# Editing a minibinder against a GNAT family N-acetyltransferase

The target is a GNAT family N-acetyltransferase from Pseudomonadota.

Target sequence: MEISLKVVDKSDWEEVVDLELHQEQSQYVASNAYSLAEAAYFDSCVPQAIYMGDKIAGFSMYECLEDQGKKGEYSLNRLMVDKNYQGKGVGRKALNSLITEISEKEGFRRLTICYKPENEVAGKFYKSVGFQEIGVDEDGEMIAEIKI

Starting binder sequence: FPMTPANRERLFPAQFAFSLIAASAKRKDPGARLELVLIPARDKKGRETFRAQADIRYSDGRVKVTPIV

Structure prediction before any mutation:
Amino acid sequence: MEISLKVVDKSDWEEVVDLELHQEQSQYVASNAYSLAEAAYFDSCVPQAIYMGDKIAGFSMYECLEDQGKKGEYSLNRLMVDKNYQGKGVGRKALNSLITEISEKEGFRRLTICYKPENEVAGKFYKSVGFQEIGVDEDGEMIAEIKI
Amino acid sequence: FPMTPANRERLFPAQFAFSLIAASAKRKDPGARLELVLIPARDKKGRETFRAQADIRYSDGRVKVTPIV
């Protein structure tokens, strides 16, 4: 199974918008349409389609935090796998590729992600690829990081 | 909900996201009708905010509610 990431553009944005989660999962992530709209207004956001071969299986978006005075820091804001592609290791392979891509950037210092503390599946998933939990923020979200 | 800087920052992308959802739905079903619905809400600190969703009625009568934010 071959996974690649490509910045979303005019050729694939409609298909990204059409990706679906199971209904019960949708409460954990903003819609892909909202994420693409955010990226249209904020150049710091990098929205990417997750390809399994030539098919779009998911979506991710990370943000460069330099405009917030955090040079070398990034956040992984979104990661989802379409309901018909779940259970195939797509999410893990995409996350590993994201970590590699982001950590290889010049001046890289830190990658963060947040999730609800009660979402134990997400917590175990992120820890398994190298994130370390550092605490719950003021909005009640667990923060985890990979840093130099 | 009040038009705070935070709510304004969320509203503009929500409107654009609705446009993307509408374009995709109408490409597949030109007879689809869509409505952007803003629902008053509160964040974890009790501040007034909103959720947004697209209510879609397809030409065959099916309905779908798509969360936006």

All structures and binding outcomes described here come from computation, not from measurement.

## 1. L20K + K44R

Is the interaction with the target likely to be reinforced by L20K + K44R? No, it is predicted to be severely undermined, and the starting design remains the template, the design that receives the next edits.

In the template, L20 on the binder's first helix rests against target W13 and A33, while the binder's loop residue K44 reaches target D139 and E141. The candidate cannot be placed reliably on the target. Putting a charged lysine into a hydrophobic contact seems the likelier cause, since K44R preserves charge, but the two edits are not separated.

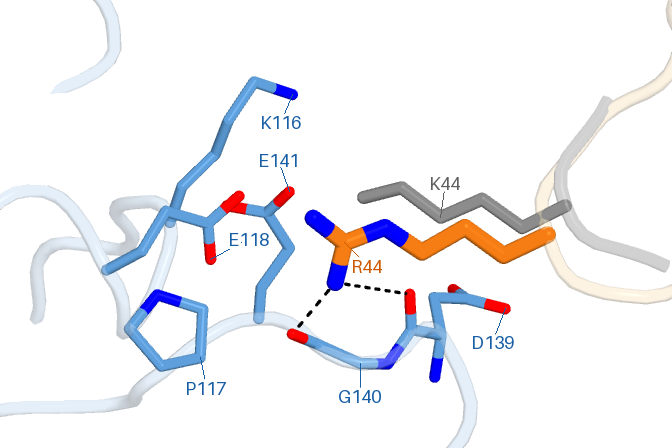
K44R near target K116, D139 and E141, with the old side chain gray, the new one orange and the target's residues blue. In every panel, a dashed line is a polar contact in that particular model; a bond that most other predictions lack is treated as absent in the text.

## 2. R10K

Is the R10K candidate expected to hold onto the target as well as before? Yes, and even better, so it becomes the template.

Position 10 lies on the binder's first helix, where both arginine and lysine carry a positive charge and only graze target Y34. The contacts do not explain the gain.

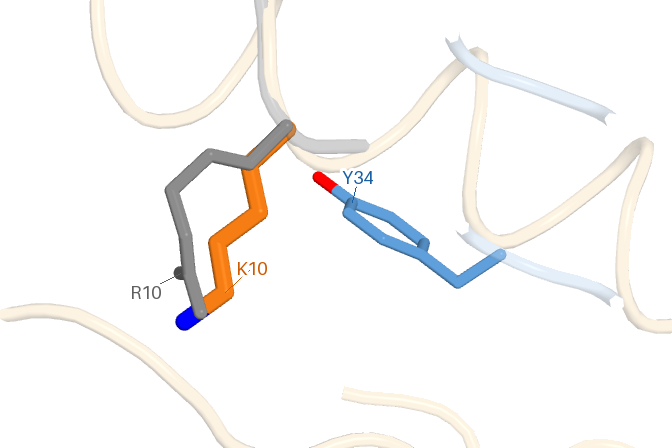
R10K beside target Y34.

## 3. K10L + L20M

Suppose K10L + L20M were present. Would this become a poorer binder of the target? Yes, the prediction is a poorer one, and neither edit is kept.

Leucine at binder position 10 brushes target Y34 as lightly as lysine does. Methionine at 20 retains the contacts with target W13 and A33 and extends to L36 and A37, while binder A14 loses touch with target Y34. Flexible methionine may fit less snugly despite its longer reach, though either edit could be responsible.

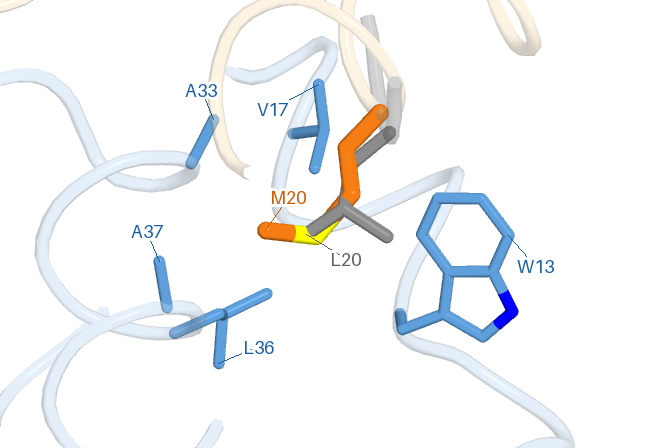
L20M among target W13, A33, L36 and A37.

## 4. L20Y

Does L20Y improve predicted binding, or is it a liability? It is a serious liability, and the template keeps L20.

Leucine fits against target W13 and A33, but with tyrosine no dependable arrangement of the complex emerges. A rigid ring with a polar hydroxyl is probably too bulky for this hydrophobic space between helices.

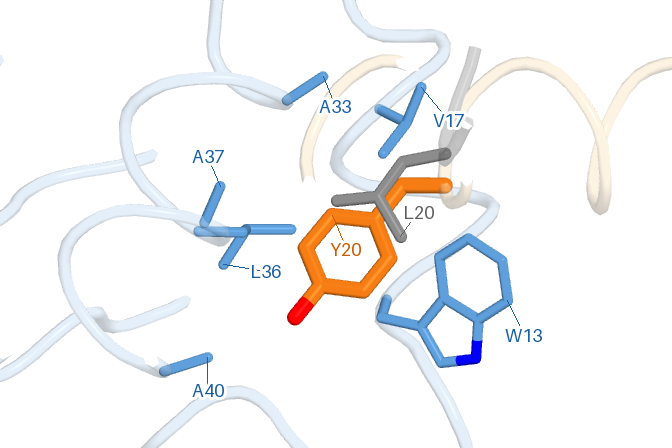
L20Y with target W13, V17, A33, L36, A37 and A40.

## 5. I68P

Does I68P reduce modelled binding to the target? Yes, it reduces it sharply, and the edit is dropped.

I68, on the binder's third strand, hydrogen-bonds through its backbone to target S31 and lays its side chain against target Y34. The proline candidate has no trustworthy bound structure. Proline lacks an amide hydrogen and restricts the shape of the backbone, so it plausibly disrupts the pairing with S31.

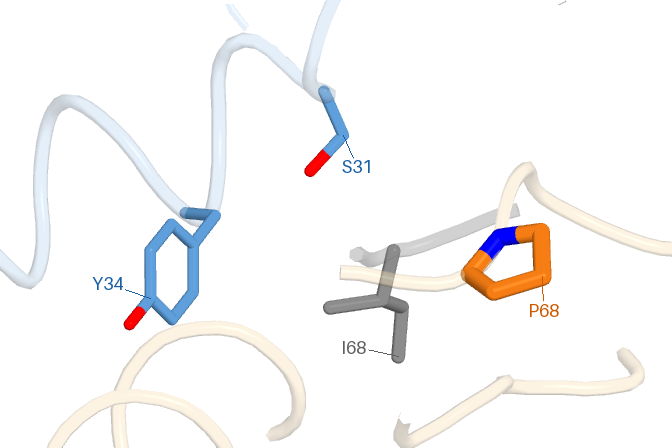
I68P next to target S31 and Y34.

## 6. P13L + F16L

Is P13L + F16L likely to reinforce the interaction? Yes, the predicted gain is large, and both edits join R10K in the template.

Both sit on the binder's first helix. P13 touches target Y34, A37 and Y41, whereas L13 touches Y34, A37 and E38. Shrinking F16 to leucine keeps target A37 and Y41 and gives up A40. Nearby, binder F12 now meets target Y41, and binder A14 leaves target Y34.

Removing proline may steady the helix, and the smaller residue at 16 may let it settle more comfortably. Neither edit can be credited alone.

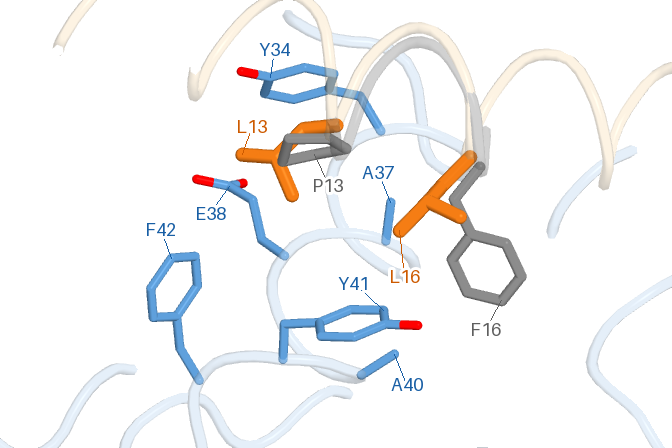
P13L + F16L facing target Y34, A37, E38, A40 and Y41.

## 7. L20V + R47A

Does the L20V + R47A candidate still hold onto the target as well as before? No, it is computed to hold on far less well, so the template stands.

Valine at binder position 20 keeps target W13 but trades A33 for V17. Binder S24 switches its hydrogen bond from target D18 to E14, and binder K45 gains a salt bridge to target E138. Position 47, on the binder's second strand, makes no lasting target contact with either side chain. Suspicion therefore falls on the shorter valine, although R47A could act indirectly.

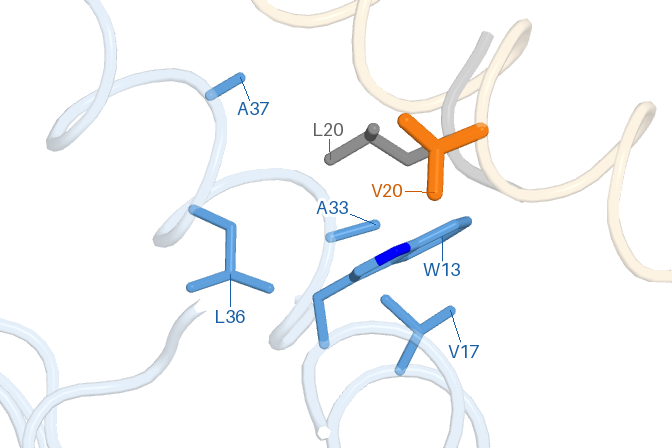
L20V near target W13, V17 and A33.

## 8. K45E

Suppose the binder carried K45E. Would it become a poorer binder? Yes, it is expected to, and K45 stays.

In the template, this loop lysine forms a salt bridge with target D139. Glutamate puts a negative charge beside that same aspartate, with target E138 next along the chain. Turning attraction into repulsion probably accounts for the loss.

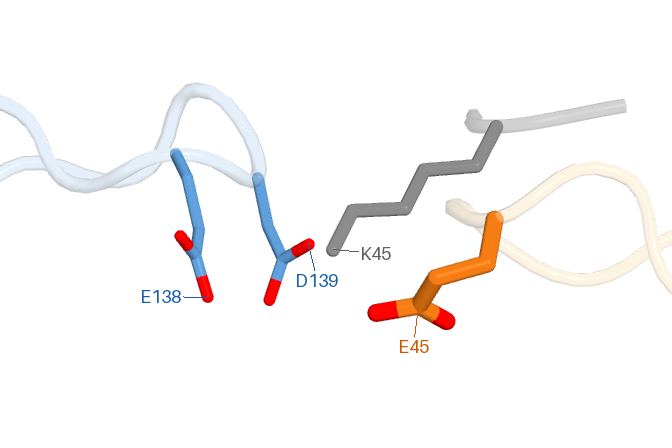
K45E beside target E138 and D139.

## 9. R27D + I68V

Does R27D + I68V improve binding, or is it a liability? Neither; the pair is predicted to be neutral and is not carried forward.

On the binder's helix, R27D replaces a salt bridge to target E14 with neighbouring negative charges, though the side chains still touch. On the strand, I68V loses the contact with target Y34 but preserves the backbone hydrogen bonds to target S31. Unless the edits offset each other, the lost interactions seem dispensable. Together with I68P, this suggests that the backbone matters most at 68.

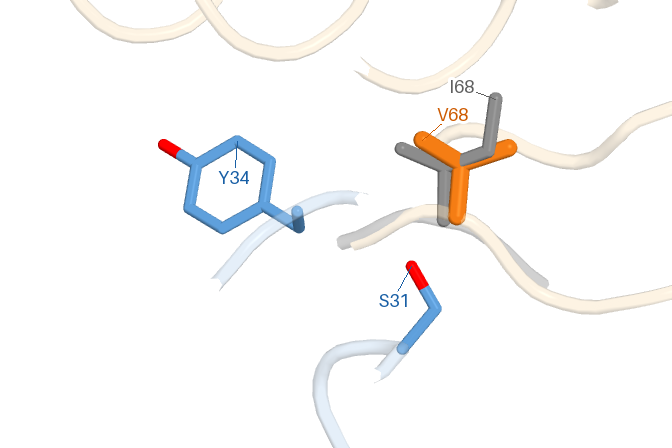
I68V with target S31 and Y34.

## 10. K44N

Does K44N reduce binding to the target? No, computed binding holds at about the same level, and the template is unchanged.

Binder K44 forms a salt bridge with target E141 but also lies near the positive target K116. Neutral asparagine gives up both and only skims target D139. The lost attraction and the relieved repulsion may roughly cancel.

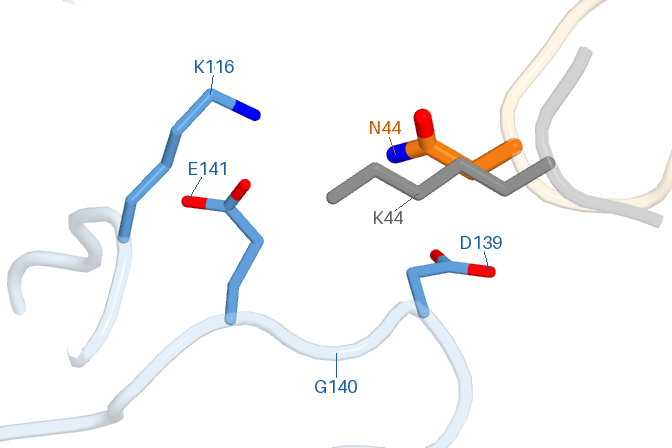
K44N near target K116, D139 and E141.

## 11. E9A + K45Y

Is the interaction likely to be reinforced by E9A + K45Y? No, it is predicted to be undermined, and both edits are set aside.

E9, on the binder's helix, leans on target F42, a contact that alanine cannot maintain. Tyrosine at 45 touches and hydrogen-bonds to target D139 in place of lysine's salt bridge, while binder K44 moves its salt bridge from target E141 to D139. A need for positive charge at 45 would fit both this result and K45E, but E9A may contribute.

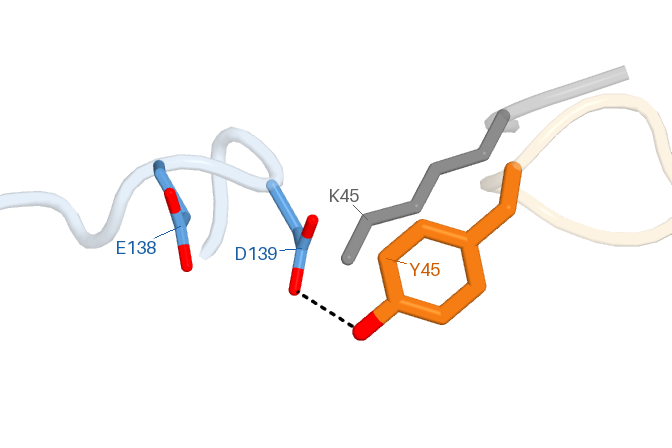
K45Y against target E138 and D139.

## 12. L20V

With L20V alone, does the candidate still hold on as well as before? No, its predicted hold is far weaker, and the template retains leucine.

Valine touches target W13 but loses A33, and binder S24 again swaps target D18 for E14. L20V thus suffices for a large loss without R47A. Valine is short and branches close to the backbone, so it may fail to span the space and shift the helix. Given the other replacements at 20, leucine's shape appears to matter as well as its hydrophobicity.

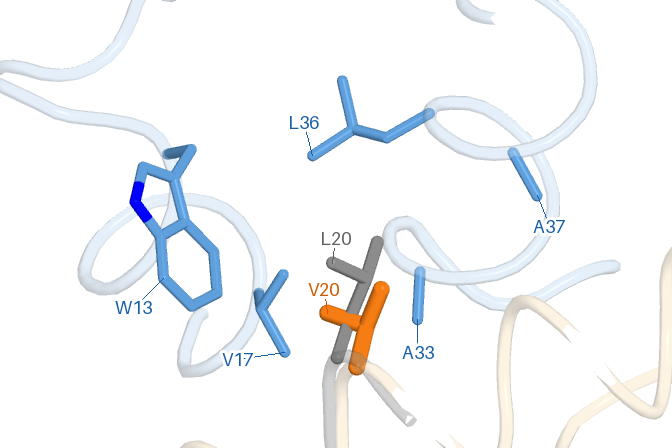
L20V among target W13, V17, A33, L36 and A37.

## 13. K45R

Suppose K45R were present. Would the binder become a poorer one? No, it is modelled as about as good as before, and the template keeps lysine.

Arginine preserves the loop's salt bridge to target D139 and adds packing and a salt bridge with target E138. These bring no clear benefit, which suggests that either positive side chain satisfies this acidic patch.

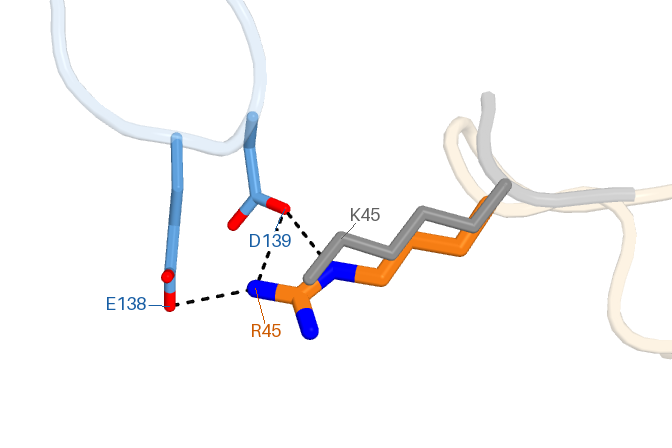
K45R alongside target E138 and D139.

## 14. F12Y

Does F12Y improve predicted binding, or is it a liability? Neither; it is neutral, and F12 remains.

Both aromatic rings reach from the binder's helix to target Y41, so the added hydroxyl seems to be tolerated. Elsewhere, binder E9 gains contact with target Y41, and binder K45 loses its salt bridge to target D139. That particular pairing may be less important than having a positive charge nearby.

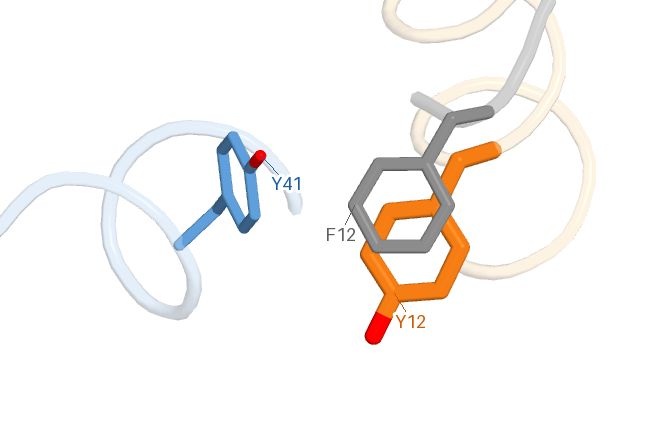
F12Y beside target Y41.

## 15. A17V

Does A17V reduce binding to the target? Yes, the computed reduction is large, and the edit is discarded.

A17 points from the binder's helix onto target A33 and Y34. With valine, the binder's position on the target becomes uncertain. The helices probably approach so closely here that alanine's methyl group fits while a branched side chain pushes them apart.

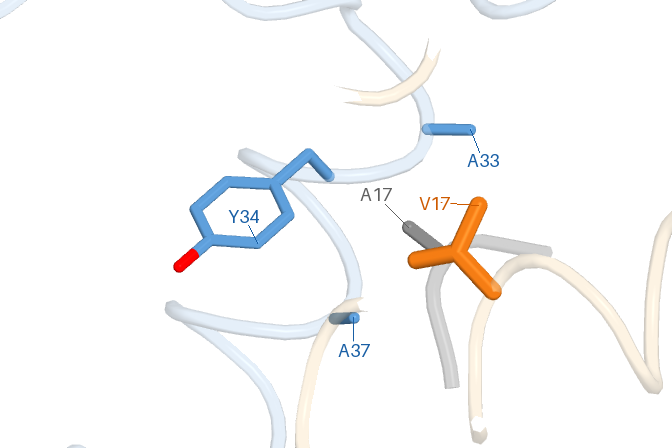
A17V facing target A33, Y34 and A37.

## 16. K28R

Is K28R likely to reinforce the interaction? No, it is predicted to leave it much as it is, so the template stays the same.

Lysine and arginine at this position on the binder's helix each form a salt bridge with target D18. The charge and its partner are conserved, which probably explains the similar result.

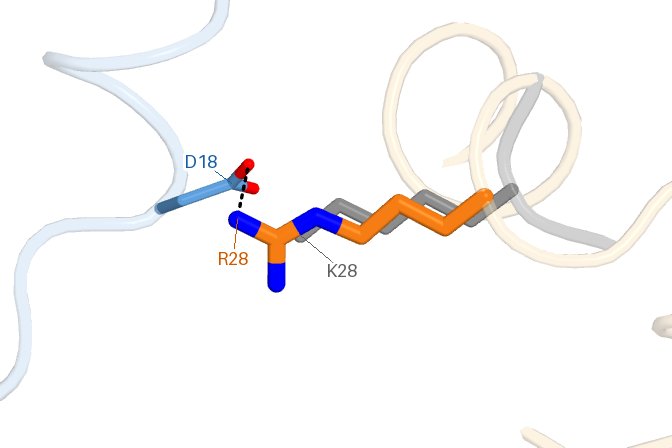
K28R next to target D18.

## 17. L16V

Is the L16V candidate expected to hold onto the target as well as before? Yes, and even better, making it the new template.

Valine on the binder's helix meets target A37 and Y41, just as leucine does, so the contact partners do not explain the improvement. A more compact side chain may sit more easily against the target's helix, a reading also compatible with the earlier gain that includes F16L.

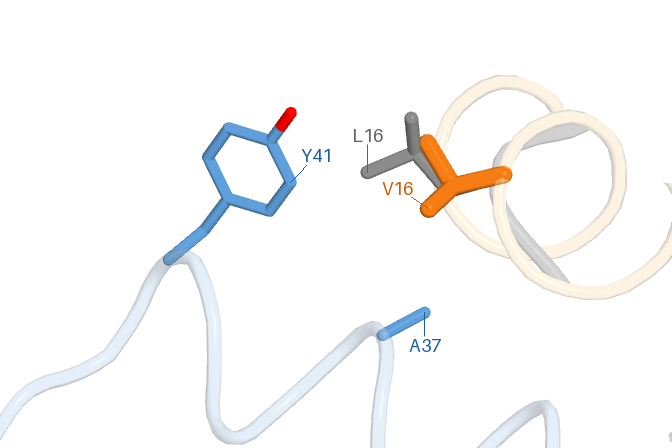
L16V against target A37 and Y41.

## The resulting design and what the target wants

The best design overall is candidate 17, which differs from the start by R10K + P13L + F16V. It is predicted to bind far better than the starting design, and its interface is modelled with confidence.

Final sequence: FPMTPANREKLFLAQVAFSLIAASAKRKDPGARLELVLIPARDKKGRETFRAQADIRYSDGRVKVTPIV

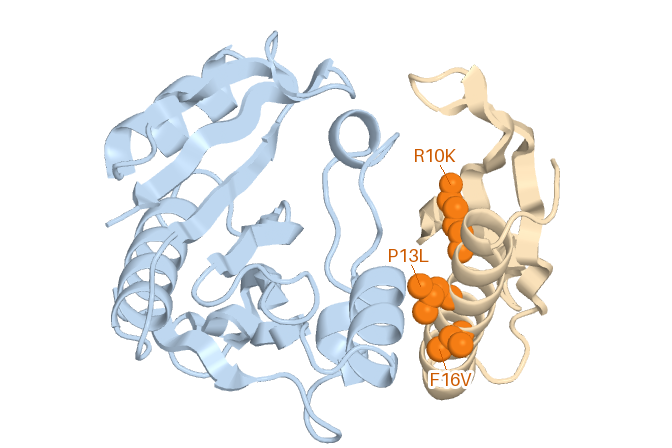
The whole final complex, with the target pale blue, the binder pale orange and the side chains that differ from the start as orange spheres.

The predictions favor a binder helix with a closely fitted hydrophobic face against target W13, A33, Y34, A37 and Y41. On that face they prefer leucine at 20, tiny alanine at 17 and valine over leucine at 16. Leucine at 13 belongs to the favored combination, though it is never tested alone, and either phenylalanine or tyrosine serves at 12. Lysine is preferred to arginine at 10, for no evident structural reason.

Around this core, the predictions favor a strand residue at binder position 68 whose backbone can pair with target S31, such as isoleucine or valine, and a positive side chain at binder position 45 near target E138 and D139. Binder positions 27, 28 and 44 tolerate the replacements tried. The changes they argue against are replacing the binder's L20, enlarging its A17, placing proline at 68 and putting a negative charge at 45.